The target is ThiS, a small bacterial sulfur carrier protein. An antibody Fv is modelled against a site made of its strands and neighbouring loops. All structures are computed, and every gain, loss or preservation of binding is likewise calculated, not measured.

Target sequence: MQVQVNSEKIEIEEGLTIDKFFFSYANKEARGVALAVNDSVVSRKDWAQTVLHENDRILIITATQGG

Starting Fv: VH: QVQLVQSGSELKKPGASVKVSCKASGYTSTGLDMHWVRQAPGQGLEWMGWISDYKGDSTYADDFKGRFVFSLDTSVSTAYLQISSLKAEDTAVYYCAREDDTIIELGYWGQGTLVTVSS VL: DIVMTQSPLSLPVTPGEPASISCKSSQSLRSGVDGLDKQAWYLQKPGQSPQLLIYWASFKASGVPDRFSGSGSGTDFTLKISRVEAEDVGVYYCKQDYKLVAFGQGTKLEIK

H: marks the heavy chain and L: the light chain, each numbered sequentially; target residues have no prefix. Initially, CDR-H2 meets R31, CDR-H3 reaches S43, R44 and the G32–A34 stretch, and the light chain gathers around I61.

Q: H:Y54 grazes R31, H:D101 makes a backbone hydrogen bond with R44, H:I103 brushes A34, and L:D97 has no steady contact. Determine whether predicted binding rises after H:Y54E, H:D101I, H:I103V and L:D97S.

A: No, it falls. No reliable pose emerges, and no single change can be blamed.

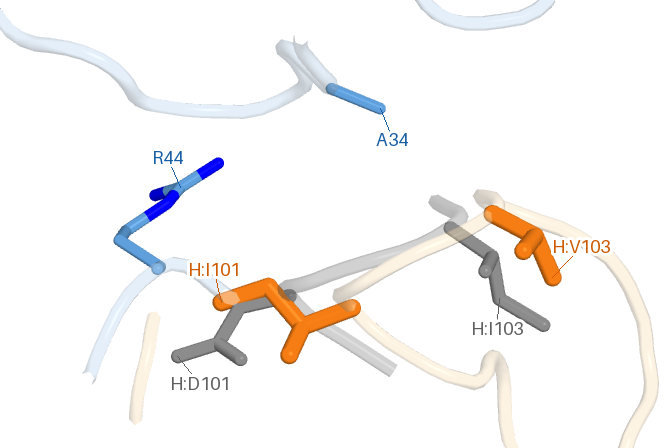
H:D101I and H:I103V near A34 and R44, with old side chains gray, new ones orange and target residues blue. These views use one predicted model apiece and draw its polar contacts as dashes; the description keeps to bonds found in a majority of the models.

Q: H:L32, in CDR-H1, only skims R31. Classify H:L32Y as predicted to enhance, reduce or preserve affinity.

A: Affinity-reducing. The pose is uncertain; perhaps the larger ring lacks room.

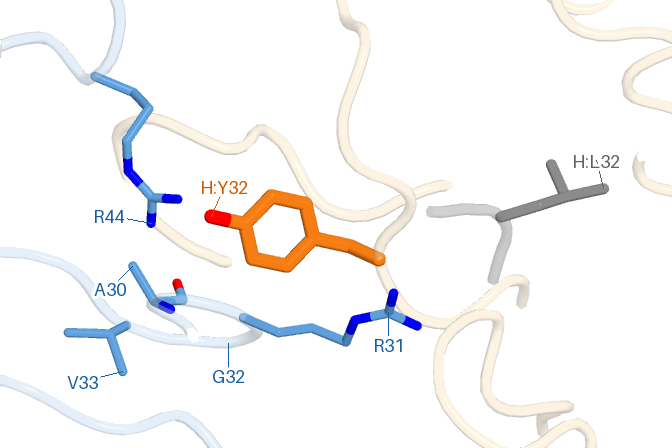
H:L32Y, laid onto the earlier pose, near R31, G32 and V33.

Q: L:F59, in CDR-L2, makes no lasting contact. Is my colleague right that L:F59W is predicted to bind more poorly than the running best?

A: No, it is predicted to bind more strongly and becomes the running best. The tryptophan rests on A36, D39 and V41, probably because its larger ring reaches surface that phenylalanine cannot. L:D34 also gains a hydrogen bond to the T62 backbone.

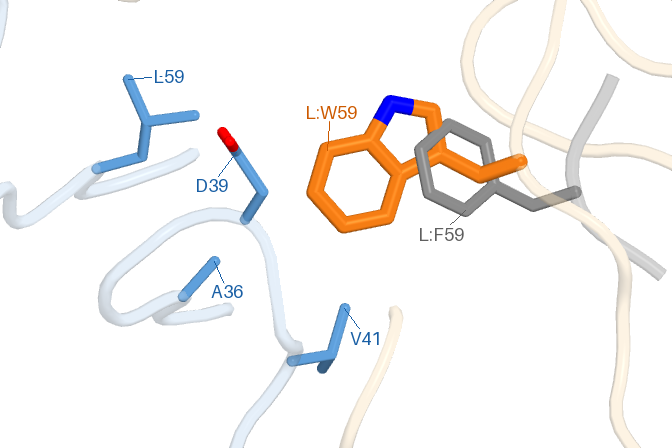
L:F59W beside A36, D39, V41 and L59.

Q: H:D33 forms a salt bridge with R31, while H:T102 lies against S43 and hydrogen-bonds to the R44 backbone. Is the variant with H:D33E and H:T102D expected to hold on as well as before?

A: Yes, and even better, so both are carried forward. H:E33 loses the bridge, but H:D102 keeps the old contacts and adds a hydrogen bond to S43, a plausible source of the gain. H:I103 now meets V41.

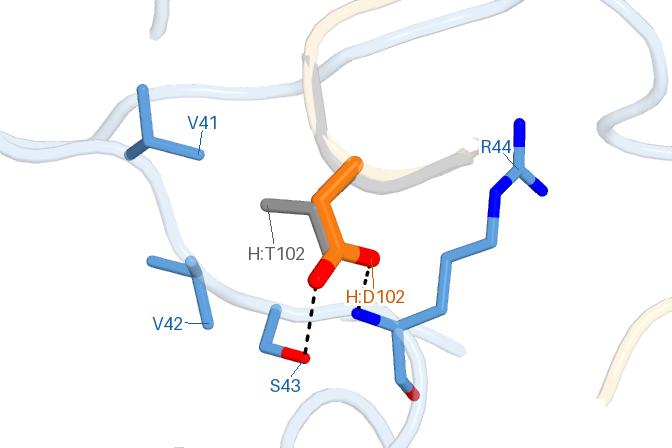
H:T102D beside S43 and R44.

Q: H:D102 bonds to S43 and R44, H:I104 covers G32 and I61–A63, L:L36 touches L59 and I61, and L:K38 bonds to the T62 backbone. Can you tell me whether predicted binding gets worse or better with H:D102P, H:I104V, L:L36Y and L:K38R?

A: Much worse, most likely. No dependable pose is found, perhaps because several contact points are disturbed together.

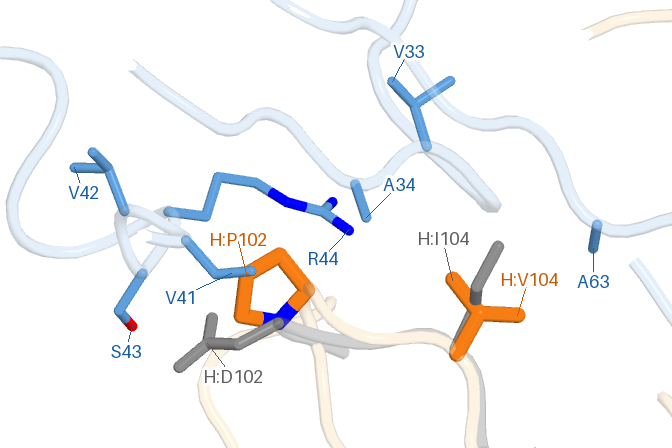
H:I104V and H:D102P near V33, A34, S43, R44 and A63.

Q: H:D102 holds S43 and R44, and L:Y98, in CDR-L3, makes a backbone hydrogen bond with T64. Determine whether predicted binding rises after H:D102E and L:Y98S.

A: No, it falls sharply. Glutamate keeps the aspartate's contacts, but serine only grazes T64, and both L:D34 and L:K38 lose their bonds to T62. Either change might displace the light chain.

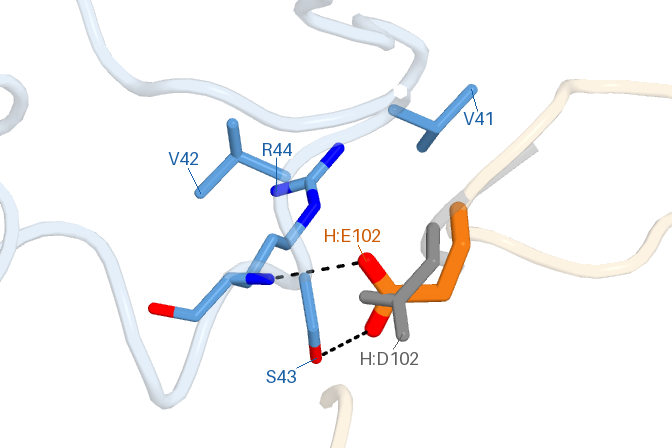
H:D102E beside S43 and R44.

Q: L:D34, in CDR-L1, lies against I61 and bonds to the T62 backbone. Classify the predicted effect of L:D34N on affinity.

A: Affinity-reducing. Asparagine instead touches N6 and bonds to the I60 backbone, while H:I104 leaves I61 and T62. Its amide, which can donate hydrogen bonds, may favor a shifted fit.

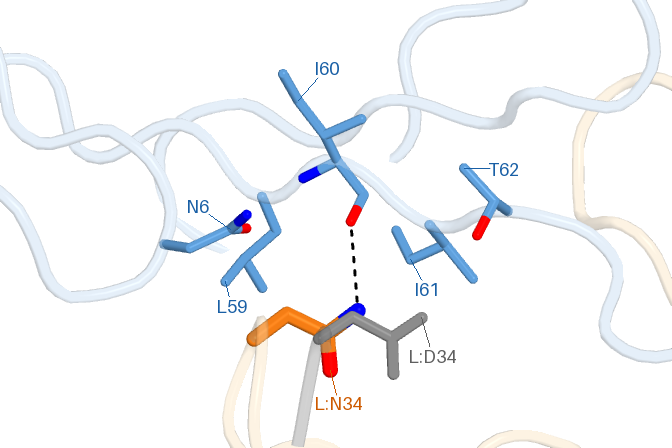
L:D34N near N6, I60, I61 and T62.

Q: H:L32 has no steady contact, and L:Y98 has its backbone bond with T64. My colleague expects H:L32I with L:Y98D to bind more poorly than the running best. Do the predictions agree?

A: No, predicted binding is comparable, and the running best stays. Isoleucine gains no contact, and L:D34 loses its T62 bond. L:D98 keeps the T64 bond, suggesting that the ring is dispensable.

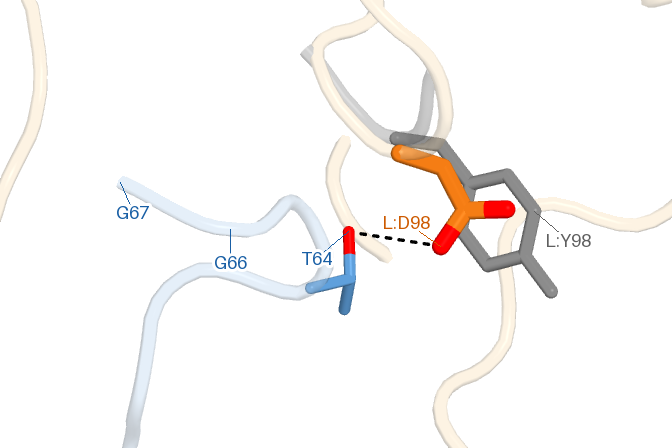
L:Y98D near T64, G66 and G67.

Q: H:Y54 rests on R31, H:I104 covers G32 and I61–A63, L:K38 bonds to T62, and L:S58 has no lasting contact. With H:Y54E, H:I104L, L:K38M and L:S58R, does the modelled binder hold on as well as before?

A: No, it holds on less well. Leucine adds V33 and A34, but H:E54, L:M38 and L:R58 merely brush R31, I61 and D39, respectively. Lost packing on R31 and both lost T62 bonds may outweigh that addition.

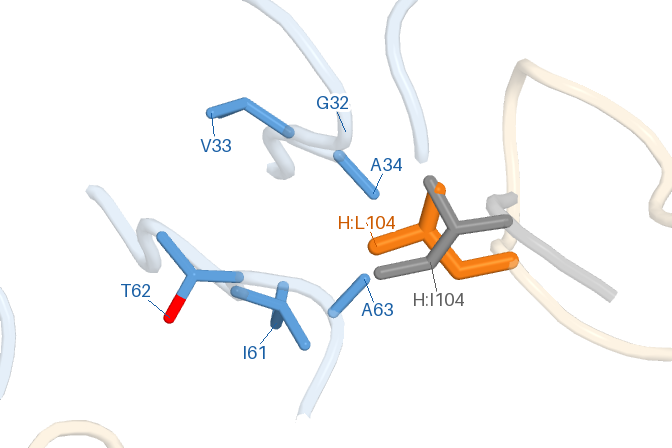
H:I104L against G32–A34 and I61–A63.

Q: H:D102 bonds to S43 and R44, H:I103 touches V41, L:L36 meets L59 and I61, and L:D97 skims T64. Is binding predicted to get worse or better with H:D102M, H:I103Y, L:L36F and L:D97S?

A: Much worse, most likely. Methionine lies against V41 and S43 without hydrogen bonds, and tyrosine makes no steady contact. These losses probably dominate, since L:F36 keeps its contacts and L:S97 gains a backbone bond with T64.

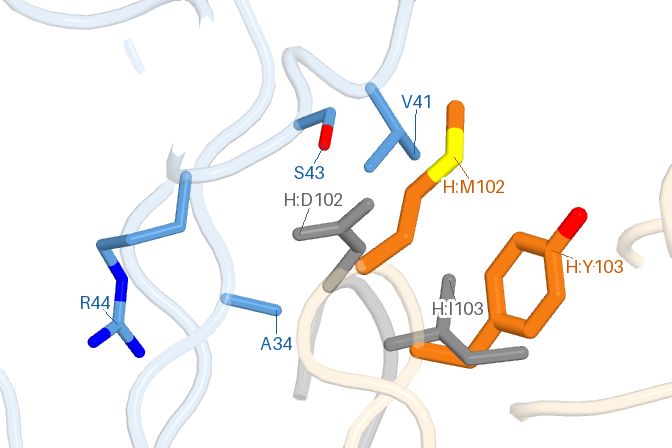
H:D102M and H:I103Y near V41, S43 and R44.

Q: H:D102 holds S43 and R44, L:L36 touches L59 and I61, L:W56 spans A34, V41 and I61, and L:Y98 bonds with T64. Determine whether predicted binding rises after H:D102E, L:L36M, L:W56L and L:Y98V.

A: No, it drops steeply. Glutamate again preserves its contacts, but L:M36 keeps only L59, L:L56 keeps only I61, and L:V98 loses the bond. Thinner hydrophobic coverage is one likely cost.

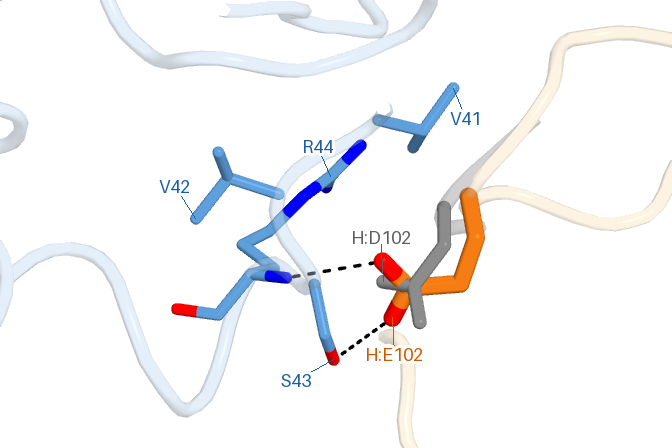
H:D102E near V41, S43 and R44.

Q: H:G31 brushes R31, and H:I104 covers G32 and I61–A63. Classify H:G31L with H:I104V by its predicted effect on affinity.

A: Affinity-reducing. H:L31 leans on R31 and H:E33 gains a salt bridge there, but valine touches only G32, V33 and A63. It may be too short to reach I61.

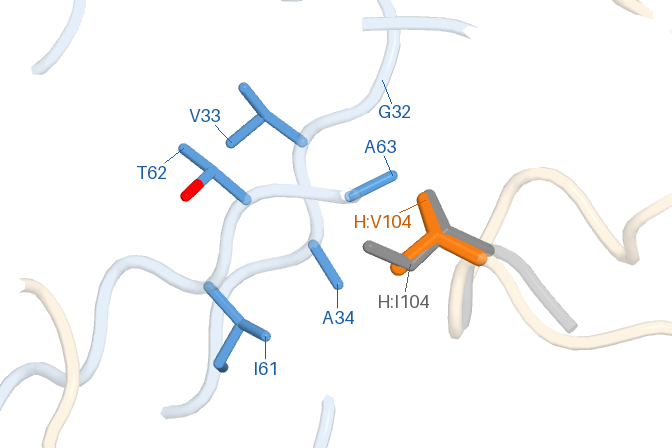
H:I104V near G32–A34 and I61–A63.

Q: H:I104, in CDR-H3, sits against G32 and I61–A63. Is it true, as my colleague thinks, that H:I104P is predicted to bind more poorly?

A: Yes, far more poorly. Proline retains only A63, and the light chain loses its bonds to T62 and T64. The short, rigid ring probably underfills this patch and distorts the loop.

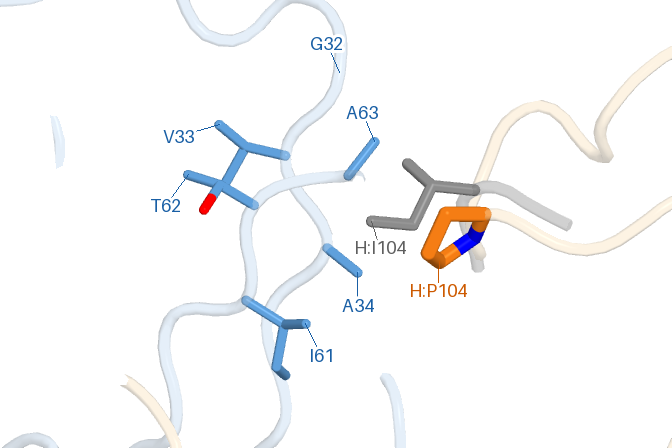
H:I104P near G32, I61, T62 and A63.

Q: H:G31 grazes R31, H:D102 bonds to S43 and R44, L:W56 covers A34, V41 and I61, and L:Y98 bonds with T64. Is the variant with H:G31P, H:D102P, L:W56H and L:Y98F expected to hold on as well?

A: No, much less well. Its pose is unresolved, though proline at H:102 could not supply the aspartate's side-chain bonding.

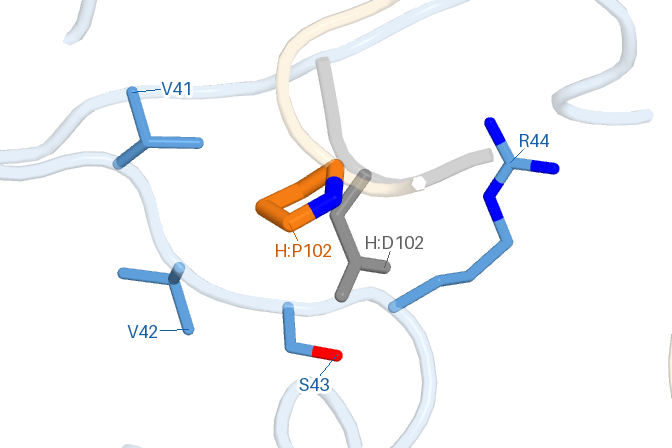
H:D102P near V41, S43 and R44.

Q: H:I104 covers G32 and I61–A63, L:V33 skims N6 and T62, L:L36 touches L59 and I61, and L:K38 bonds to T62. Can you tell me whether predicted binding worsens or improves with H:I104L, L:V33E, L:L36V and L:K38F?

A: It most likely improves, and all four enter the running best. Leucine trades T62 for V33 and A34, L:E33 brushes N6, L:V36 keeps L59, and L:F38 lies on I61 and T64. Since H:I104L also appeared in a weaker variant, its partners seem to matter; the ring's packing may repay lysine's lost bond.

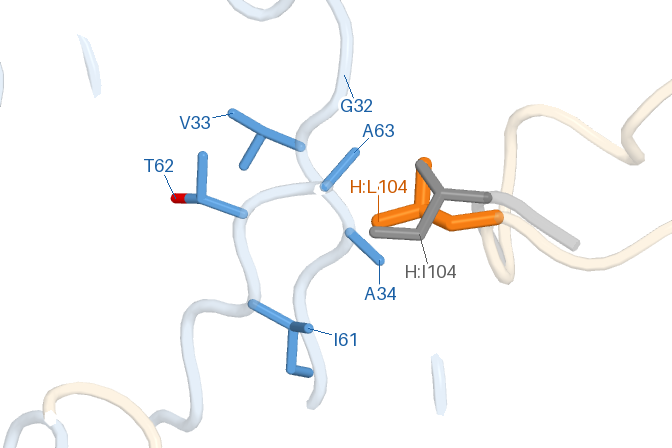
H:I104L beside G32, V33, A34, I61 and A63.

Q: H:L104 covers G32–A34, I61 and A63, L:E33 grazes N6, L:D34 holds I61 and T62, and L:D97 now has a backbone bond with T64. Determine whether predicted binding rises after H:L104D, L:E33S, L:D34I and L:D97R.

A: No, it falls greatly. H:D104 keeps only A63, L:S33 still grazes N6, and L:I34 and L:R97 lose their hydrogen bonds. Placing a charge against a nonpolar patch is probably costly.

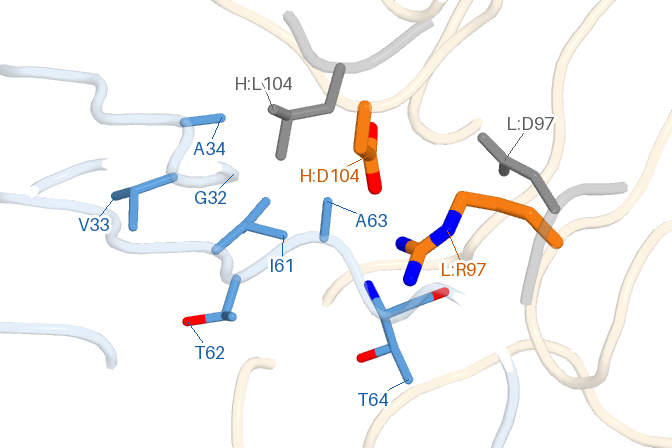
H:L104D and L:D97R near G32–A34 and I61–T64.

Q: Neither H:G31 nor L:A61 now has a steady contact. Classify the predicted effect of H:G31D with L:A61L.

A: Neutral, so the running best stays. Leucine remains out of contact. Aspartate forms a salt bridge with R31, which perhaps only repays the cost of shedding water.

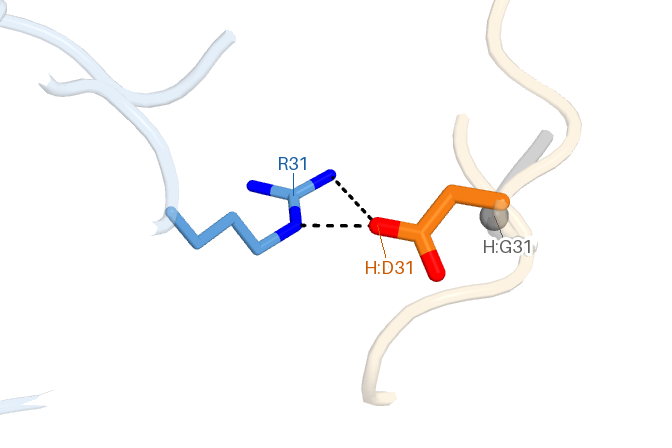
H:G31D beside R31.

The overall best carries H:D33E, H:T102D, H:I104L, L:V33E, L:L36V, L:K38F and L:F59W. It is predicted to bind far better than the start, with a confidently modelled interface.

Final Fv: VH: QVQLVQSGSELKKPGASVKVSCKASGYTSTGLEMHWVRQAPGQGLEWMGWISDYKGDSTYADDFKGRFVFSLDTSVSTAYLQISSLKAEDTAVYYCAREDDDILELGYWGQGTLVTVSS VL: DIVMTQSPLSLPVTPGEPASISCKSSQSLRSGEDGVDFQAWYLQKPGQSPQLLIYWASWKASGVPDRFSGSGSGTDFTLKISRVEAEDVGVYYCKQDYKLVAFGQGTKLEIK

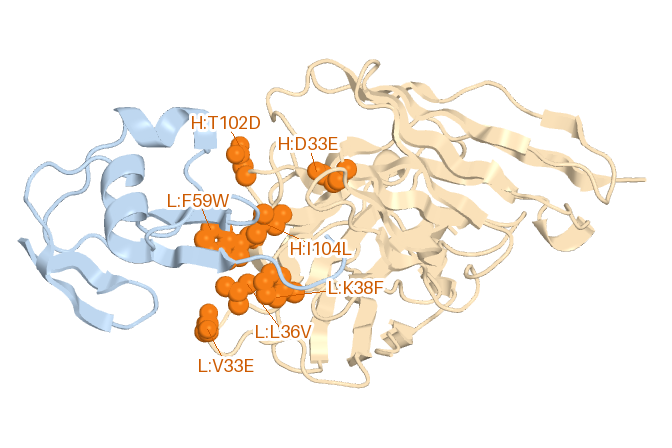
The final complex, with the target pale blue, the binder pale orange and side chains differing from the start as orange spheres.

The predictions favor broad nonpolar coverage of A34, V41, L59 and I61: leucine or isoleucine at H:104, isoleucine at H:103, tryptophans at L:56 and L:59, and phenylalanine at L:38 alongside valine at L:36. Around that patch, they favor aspartate at H:102 for S43 and R44, aspartate at L:34 for T62, and backbone bonds between CDR-L3 and T64. Extra salt bridges to R31 bring no evident predicted benefit.

The clearest changes to avoid are proline at H:104, tyrosine at H:32 and asparagine at L:34. Valine or aspartate at H:104, replacements for H:D102 and smaller residues at L:56 also look unfavorable, though each was tested only alongside other changes.